# Designing a nanobody against a HicB-like antitoxin

Our target is the HicB-like antitoxin of toxin-antitoxin system domain-containing protein from Lentilactobacillus.

Target sequence: MVKENARKLTYPIILHHEEIGYSVEIPDIDGAWTRGITKEEALNKAKNIIGTALIDQSKCPKPTPLKDIILSSNNGDAKTTVTVDMDYYQQLMSGKATRRKNA

Starting nanobody, numbered sequentially along the chain: EVQLVESGGGLVQPGGSLRLSCAASGFTFSKYAMSWVRQAPGKGLEWVADITAYTGDTYYVDSVKGRFTISRDNAKKSLYLQMNSLRAEDTAVYYCARLTLSYRRGGPFDHRGQGTLVTVSS

Every structure and effect here is computed rather than measured, and comes from a model's judgment of the interface it predicts.

## The binding loops

We begin by changing the binder's tyrosine 54 to aspartate and tyrosine 103 to arginine. The predicted loss is large. Tyr54, in CDR2, rests on target Thr52 and Ala53, and Tyr103, in CDR3, on target Ile14, Pro27 and Ile69. Charges probably suit these mostly nonpolar patches poorly, though the model cannot place the variant reliably. The starting design remains our template, the best design so far.

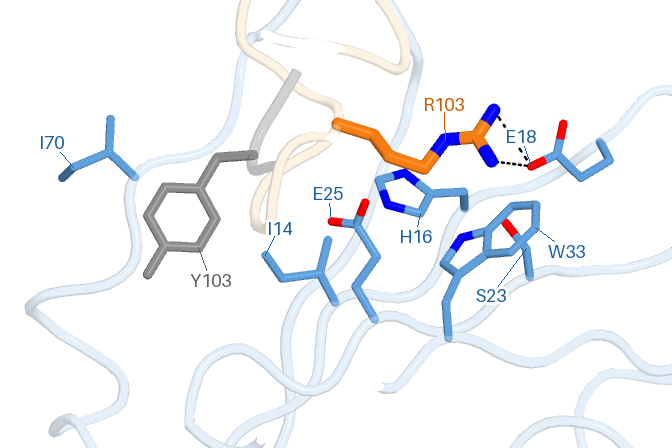
Tyrosine 103 to arginine, with the old side chain gray, the new one orange, and target residues including Ile14 and Glu25 blue. Throughout, dashed lines are the polar contacts of just the one model drawn; the discussion ignores those that don't recur across predictions.

Next, lysine 31 to tyrosine in CDR1, with aspartate 57 to phenylalanine in CDR2, ranks far lower. Lys31 only grazes the target loop around Asp30, as Asp57 does target Lys45. Both edits remove a charge near an opposite one, which may matter, but we have no dependable pose to check.

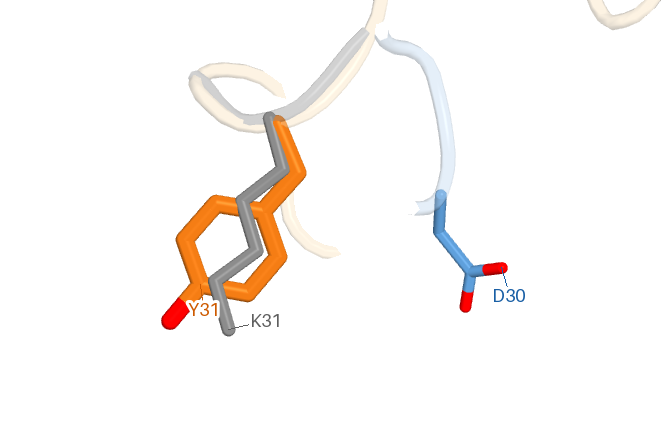
Lysine 31 to tyrosine beside target Asp30, with the variant laid onto the template's pose.

Changing glycine 106 to proline leaves the ranking about the same. Proline restricts the CDR3 backbone, but neither residue keeps hold of the target. Although binder Tyr54 picks up target Ala32, we keep the template.

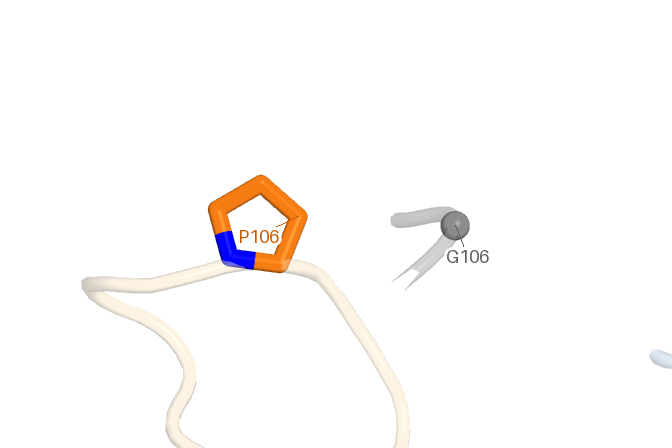
Glycine 106 to proline, with the old binder laid onto the new pose and no target residue close enough to draw.

## Around target Trp33, Arg35 and Lys45

With tyrosine 59 to tryptophan and proline 108 to arginine, the nanobody is more likely to bind, by the model. In CDR2, Tyr59 hydrogen-bonds to target Thr34, Lys45 and the backbone of Arg35; Trp59 instead lays its broader ring against those residues. In CDR3, Pro108 has no lasting contact, while Arg108 comes near the like charge of target Arg35. The packing looks the likelier benefit, but we cannot separate the edits. Both enter the template.

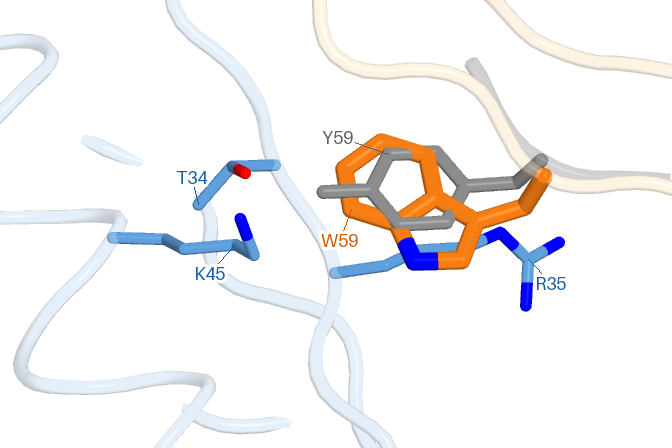
Tyrosine 59 to tryptophan among target Thr34, Arg35 and Lys45.

Threonine 100 to isoleucine, in CDR3, brings a predicted gain. Thr100 brushes target Glu25, and Ile100 has no steady partner, so the effect seems indirect. Binder Tyr32, Leu101 and Tyr103 gain packing on target Asp30, His16 and Glu25, respectively, while binder Ser102 loses its backbone hydrogen bond to Glu25. Perhaps the loop settles differently. We carry Ile100 forward.

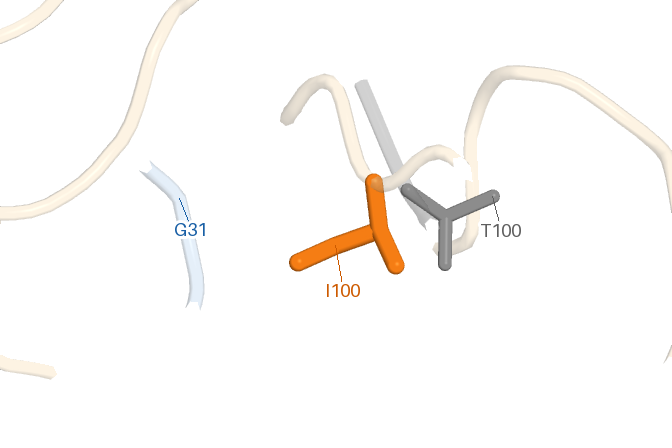
Threonine 100 to isoleucine, shown with target Gly31.

Now we change aspartate 50 to tyrosine and threonine 52 to tyrosine in CDR2, and the predicted effect is strongly negative. Asp50 lies against target Trp33 and forms a salt bridge with Arg35, while binder Thr52 touches target Thr34. No reliable pose emerges. The rings remove a paired charge and plausibly crowd this surface.

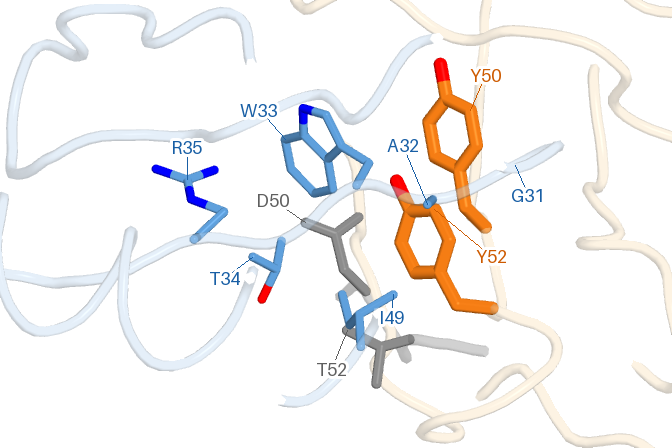
Aspartate 50 to tyrosine and threonine 52 to tyrosine, near target Trp33, Thr34 and Arg35.

Aspartate 57 to tyrosine, together with tyrosine 103 to threonine, ranks far lower. In this template, Asp57 makes a salt bridge with target Lys45, and Tyr103 spreads over target Ile14, Glu25, Pro27, Ile69 and Leu71. The variant's placement is uncertain, but tyrosine cannot supply that charge, and threonine is probably too short to cover that patch.

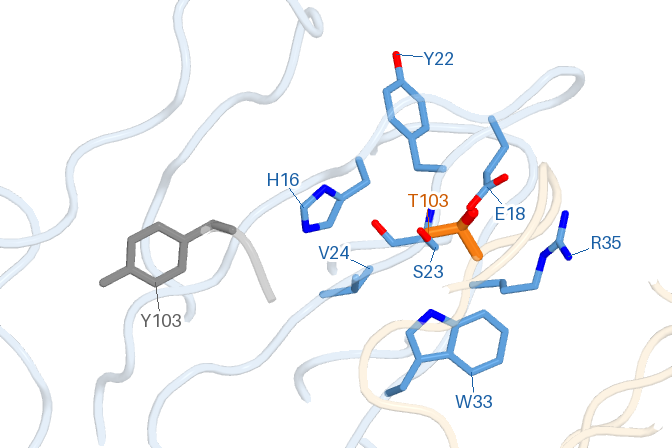
Tyrosine 103 to threonine, laid onto the template's pose, with target His16, Glu18 and Trp33.

Take aspartate 50 to serine and tyrosine 103 to phenylalanine: we get a large predicted loss. Ser50 still touches target Trp33 but gives up the salt bridge to Arg35. The pose shifts, Phe103 retains only target Ile14, and binder Leu101 leaves target His16. The missing charge, the missing tyrosine hydroxyl or both could be responsible.

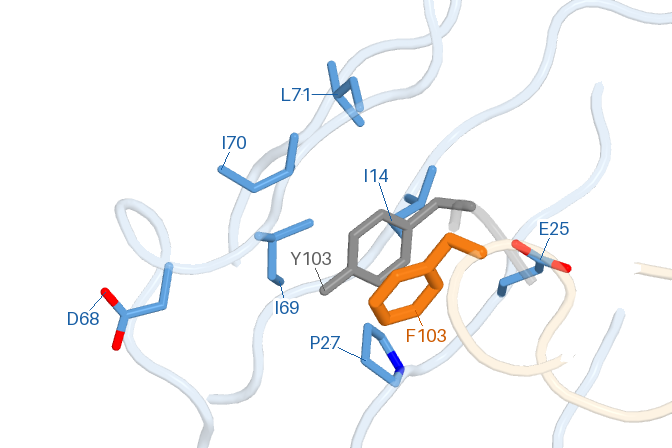
Tyrosine 103 to phenylalanine, with target Ile14, Pro27, Ile69 and Leu71.

Changing lysine 31 to threonine and tryptophan 59 to glutamate makes binding much less likely, by the model. Position 31 remains peripheral. Trp59 covers target Trp33, Thr34, Arg35 and Lys45, whereas Glu59 touches only Arg35 and forms no salt bridge despite its positive neighbors. Binder Tyr32 also loses its packing, and binder Ala33 its backbone hydrogen bond to target Gly31.

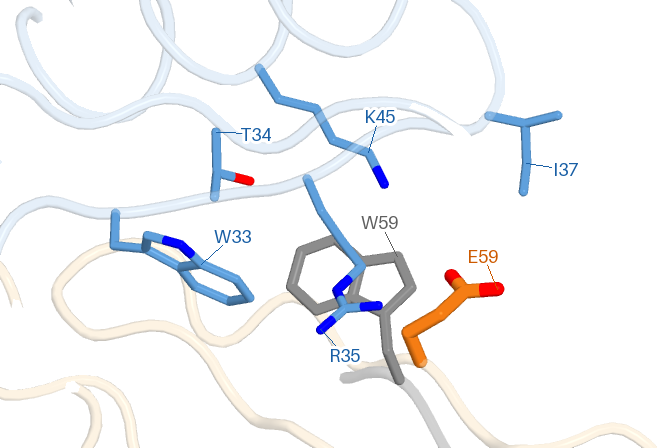
Tryptophan 59 to glutamate, near target Trp33, Arg35 and Lys45.

## CDR3 and the surface around target His16

Glycine 56 to aspartate, paired with leucine 101 to arginine, ranks higher. Position 56, in CDR2, has no stable contact before or after. Leu101 leans on target His16, Glu25 and Trp33; Arg101 keeps the His16 packing, adds a hydrogen bond to it, and forms a salt bridge with target Glu18. These polar contacts may explain the gain, although Arg101 is not tested alone. Both edits join the template.

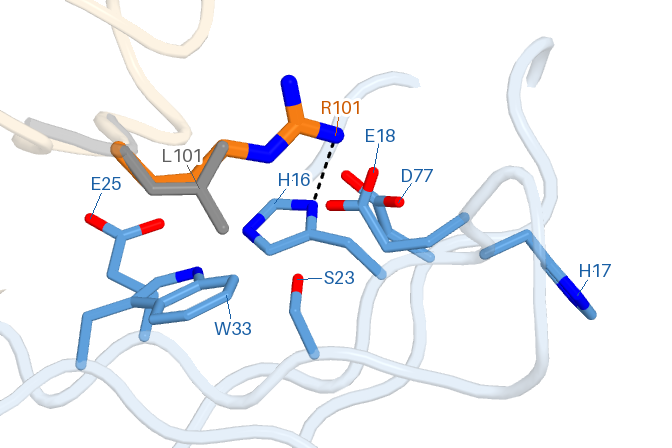
Leucine 101 to arginine, with target His16, Glu18, Glu25 and Trp33.

For arginine 101 to isoleucine and arginine 108 to proline, the predicted loss is large. By now Arg108 forms salt bridges with target Glu18 and Glu19, so both arginines engage this acidic loop. Ile101 sits on target Glu25 and Trp33 instead, and Pro108 finds no lasting partner. The pose moves, and binder Tyr103 loses part of its packing.

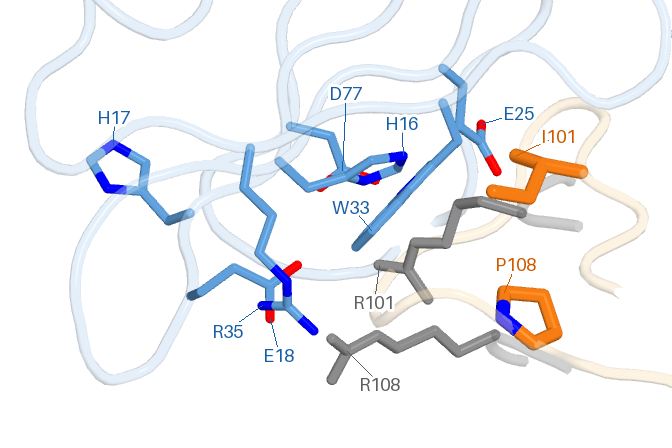
Arginine 101 to isoleucine and arginine 108 to proline, near target His16, Glu18 and Trp33.

Lysine 31 to serine with arginine 108 to histidine has a negative predicted effect. Ser31, like lysine, merely skims the target. His108, shorter and mostly uncharged, loses the salt bridges to target Glu18 and Glu19, which seems the likelier cause.

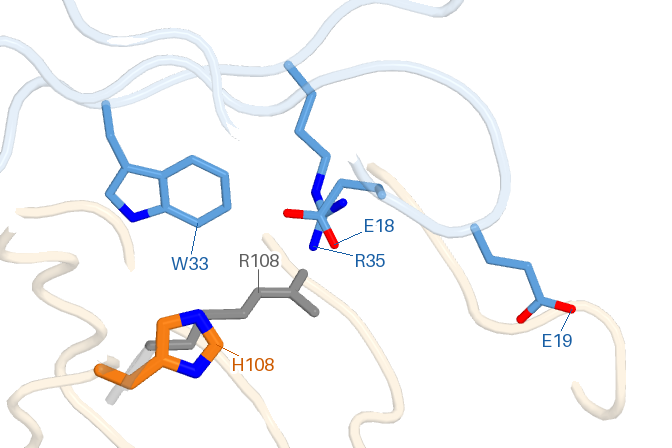
Arginine 108 to histidine, with target Glu18, Glu19 and Arg35.

## Packing and charge across the loops

In CDR2, alanine 53 to valine and threonine 55 to asparagine rank far below the template. Position 53 makes only glancing contact either way. Thr55 nestles against Ile49 and Thr52 of a target helix, and Asn55, lacking threonine's methyl group, loses that contact. Binder Tyr54 trades packing on target Thr52 and Ala53 for a hydrogen bond, and binder Ala33 loses its backbone bond to target Gly31.

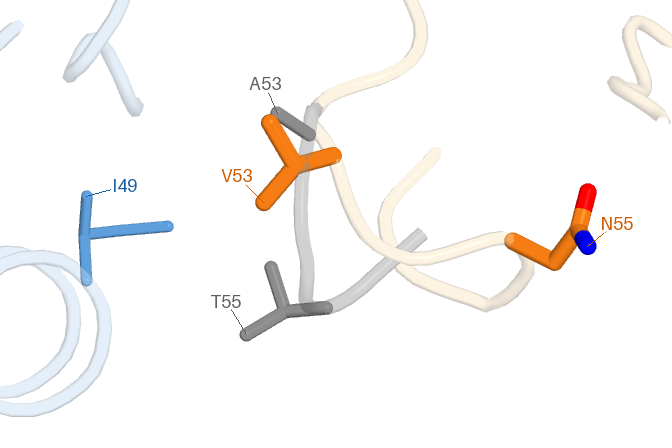
Alanine 53 to valine and threonine 55 to asparagine near target Ile49, with the old binder laid onto the new pose.

With tyrosine 32 to methionine and tyrosine 103 to tryptophan, the design is far less likely to bind, by the model. Tyr32 lies on target Asp30 and Gly31, while flexible Met32 does not stay there, and the neighboring Ala33 backbone bond disappears. Trp103 keeps much of its patch but no longer packs against target Glu25 or Leu71. Binder Arg101 also loses its hydrogen bond to target His16. Either edit could be responsible.

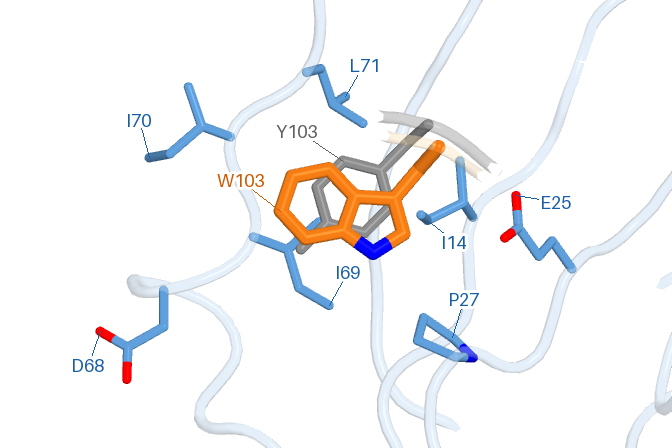
Tyrosine 103 to tryptophan, among target Ile14, Pro27, Ile69 and Ile70.

Tyrosine 32 to phenylalanine plus tryptophan 59 to leucine gives a large predicted loss. Phe32 keeps target Gly31 but loses Asp30, and Leu59 keeps target Arg35 but loses Lys45. The salt bridge from binder Asp57 to Lys45 goes too, suggesting that the tryptophan helps position that lysine.

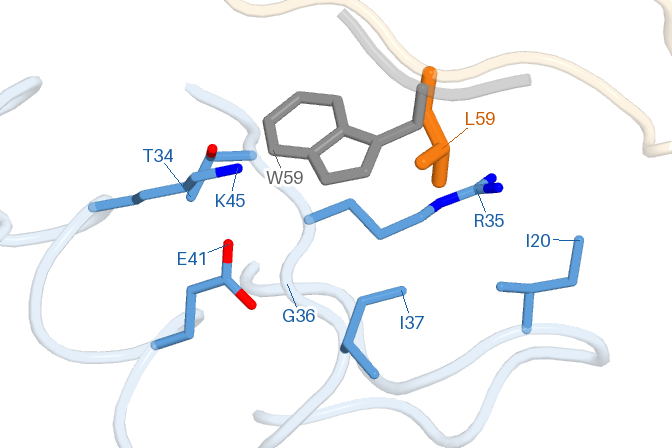
Tryptophan 59 to leucine, with target Thr34, Arg35 and Lys45.

Changing arginine 101 to leucine and arginine 108 to proline restores two starting residues, and the variant ranks lower. Leu101 returns to target His16, Glu25 and Trp33, Pro108 has no steady contact, and the salt bridges to the acidic loop vanish. Binder Tyr103 also slips off target Ile70 and Leu71. The loss is smaller than in the otherwise identical Ile101 variant, perhaps because leucine's shape lets it reach His16.

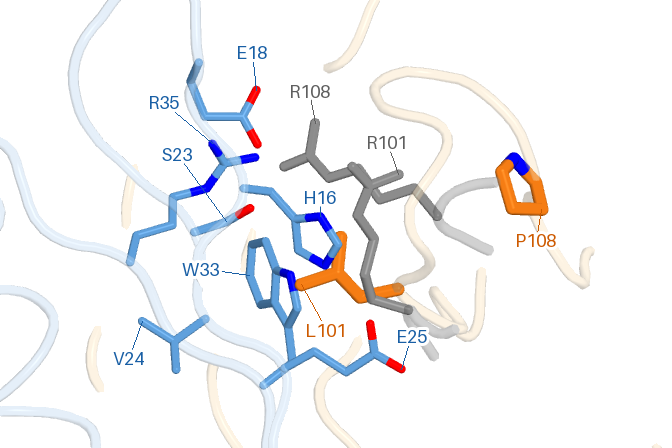
Arginine 101 to leucine and arginine 108 to proline, near target His16, Glu18 and Trp33.

## The whole interface

The best design carries glycine 56 to aspartate, tyrosine 59 to tryptophan, threonine 100 to isoleucine, leucine 101 to arginine and proline 108 to arginine. It ranks far higher than the start, and its predicted interface is moderately confident.

Final sequence: EVQLVESGGGLVQPGGSLRLSCAASGFTFSKYAMSWVRQAPGKGLEWVADITAYTDDTWYVDSVKGRFTISRDNAKKSLYLQMNSLRAEDTAVYYCARLIRSYRRGGRFDHRGQGTLVTVSS

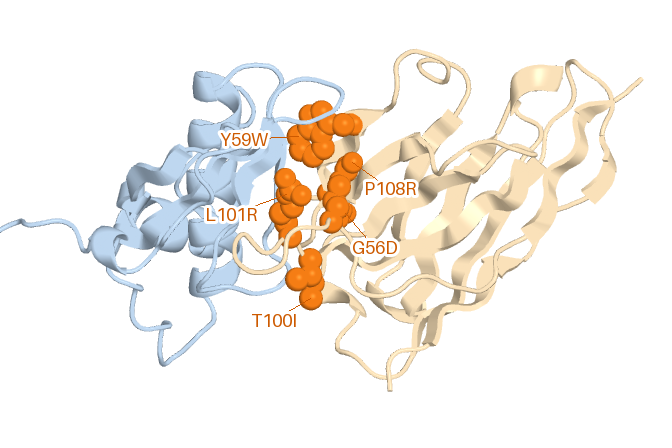
The final complex, with the target pale blue, the binder pale orange and the side chains that differ from the start as orange spheres.

So what does this target want? Most edits come in pairs, so our reading of single positions is an inference. The predictions favor particular aromatics on the binder: Tyr103 on the nonpolar patch around target Ile14 and Ile69, Trp59 across target Arg35 and Lys45, and Tyr32 on target Asp30 and Gly31, beside binder Ala33's backbone bond. Binder Tyr54 and Thr55 supply the packing against the target helix.

They also favor matched charges: binder Asp50 and Asp57 opposite target Arg35 and Lys45, and binder Arg101 and Arg108 reaching the acidic loop at target Glu18 and Glu19. Binder Ile100 helps, apparently indirectly.

By these predictions, we should avoid removing those charges, crowding positions 50 and 52, or replacing the aromatics with small or charged residues. Even variants with another ring at 32 or 103 rank far lower, so a similar side chain is no guarantee of a similar fit.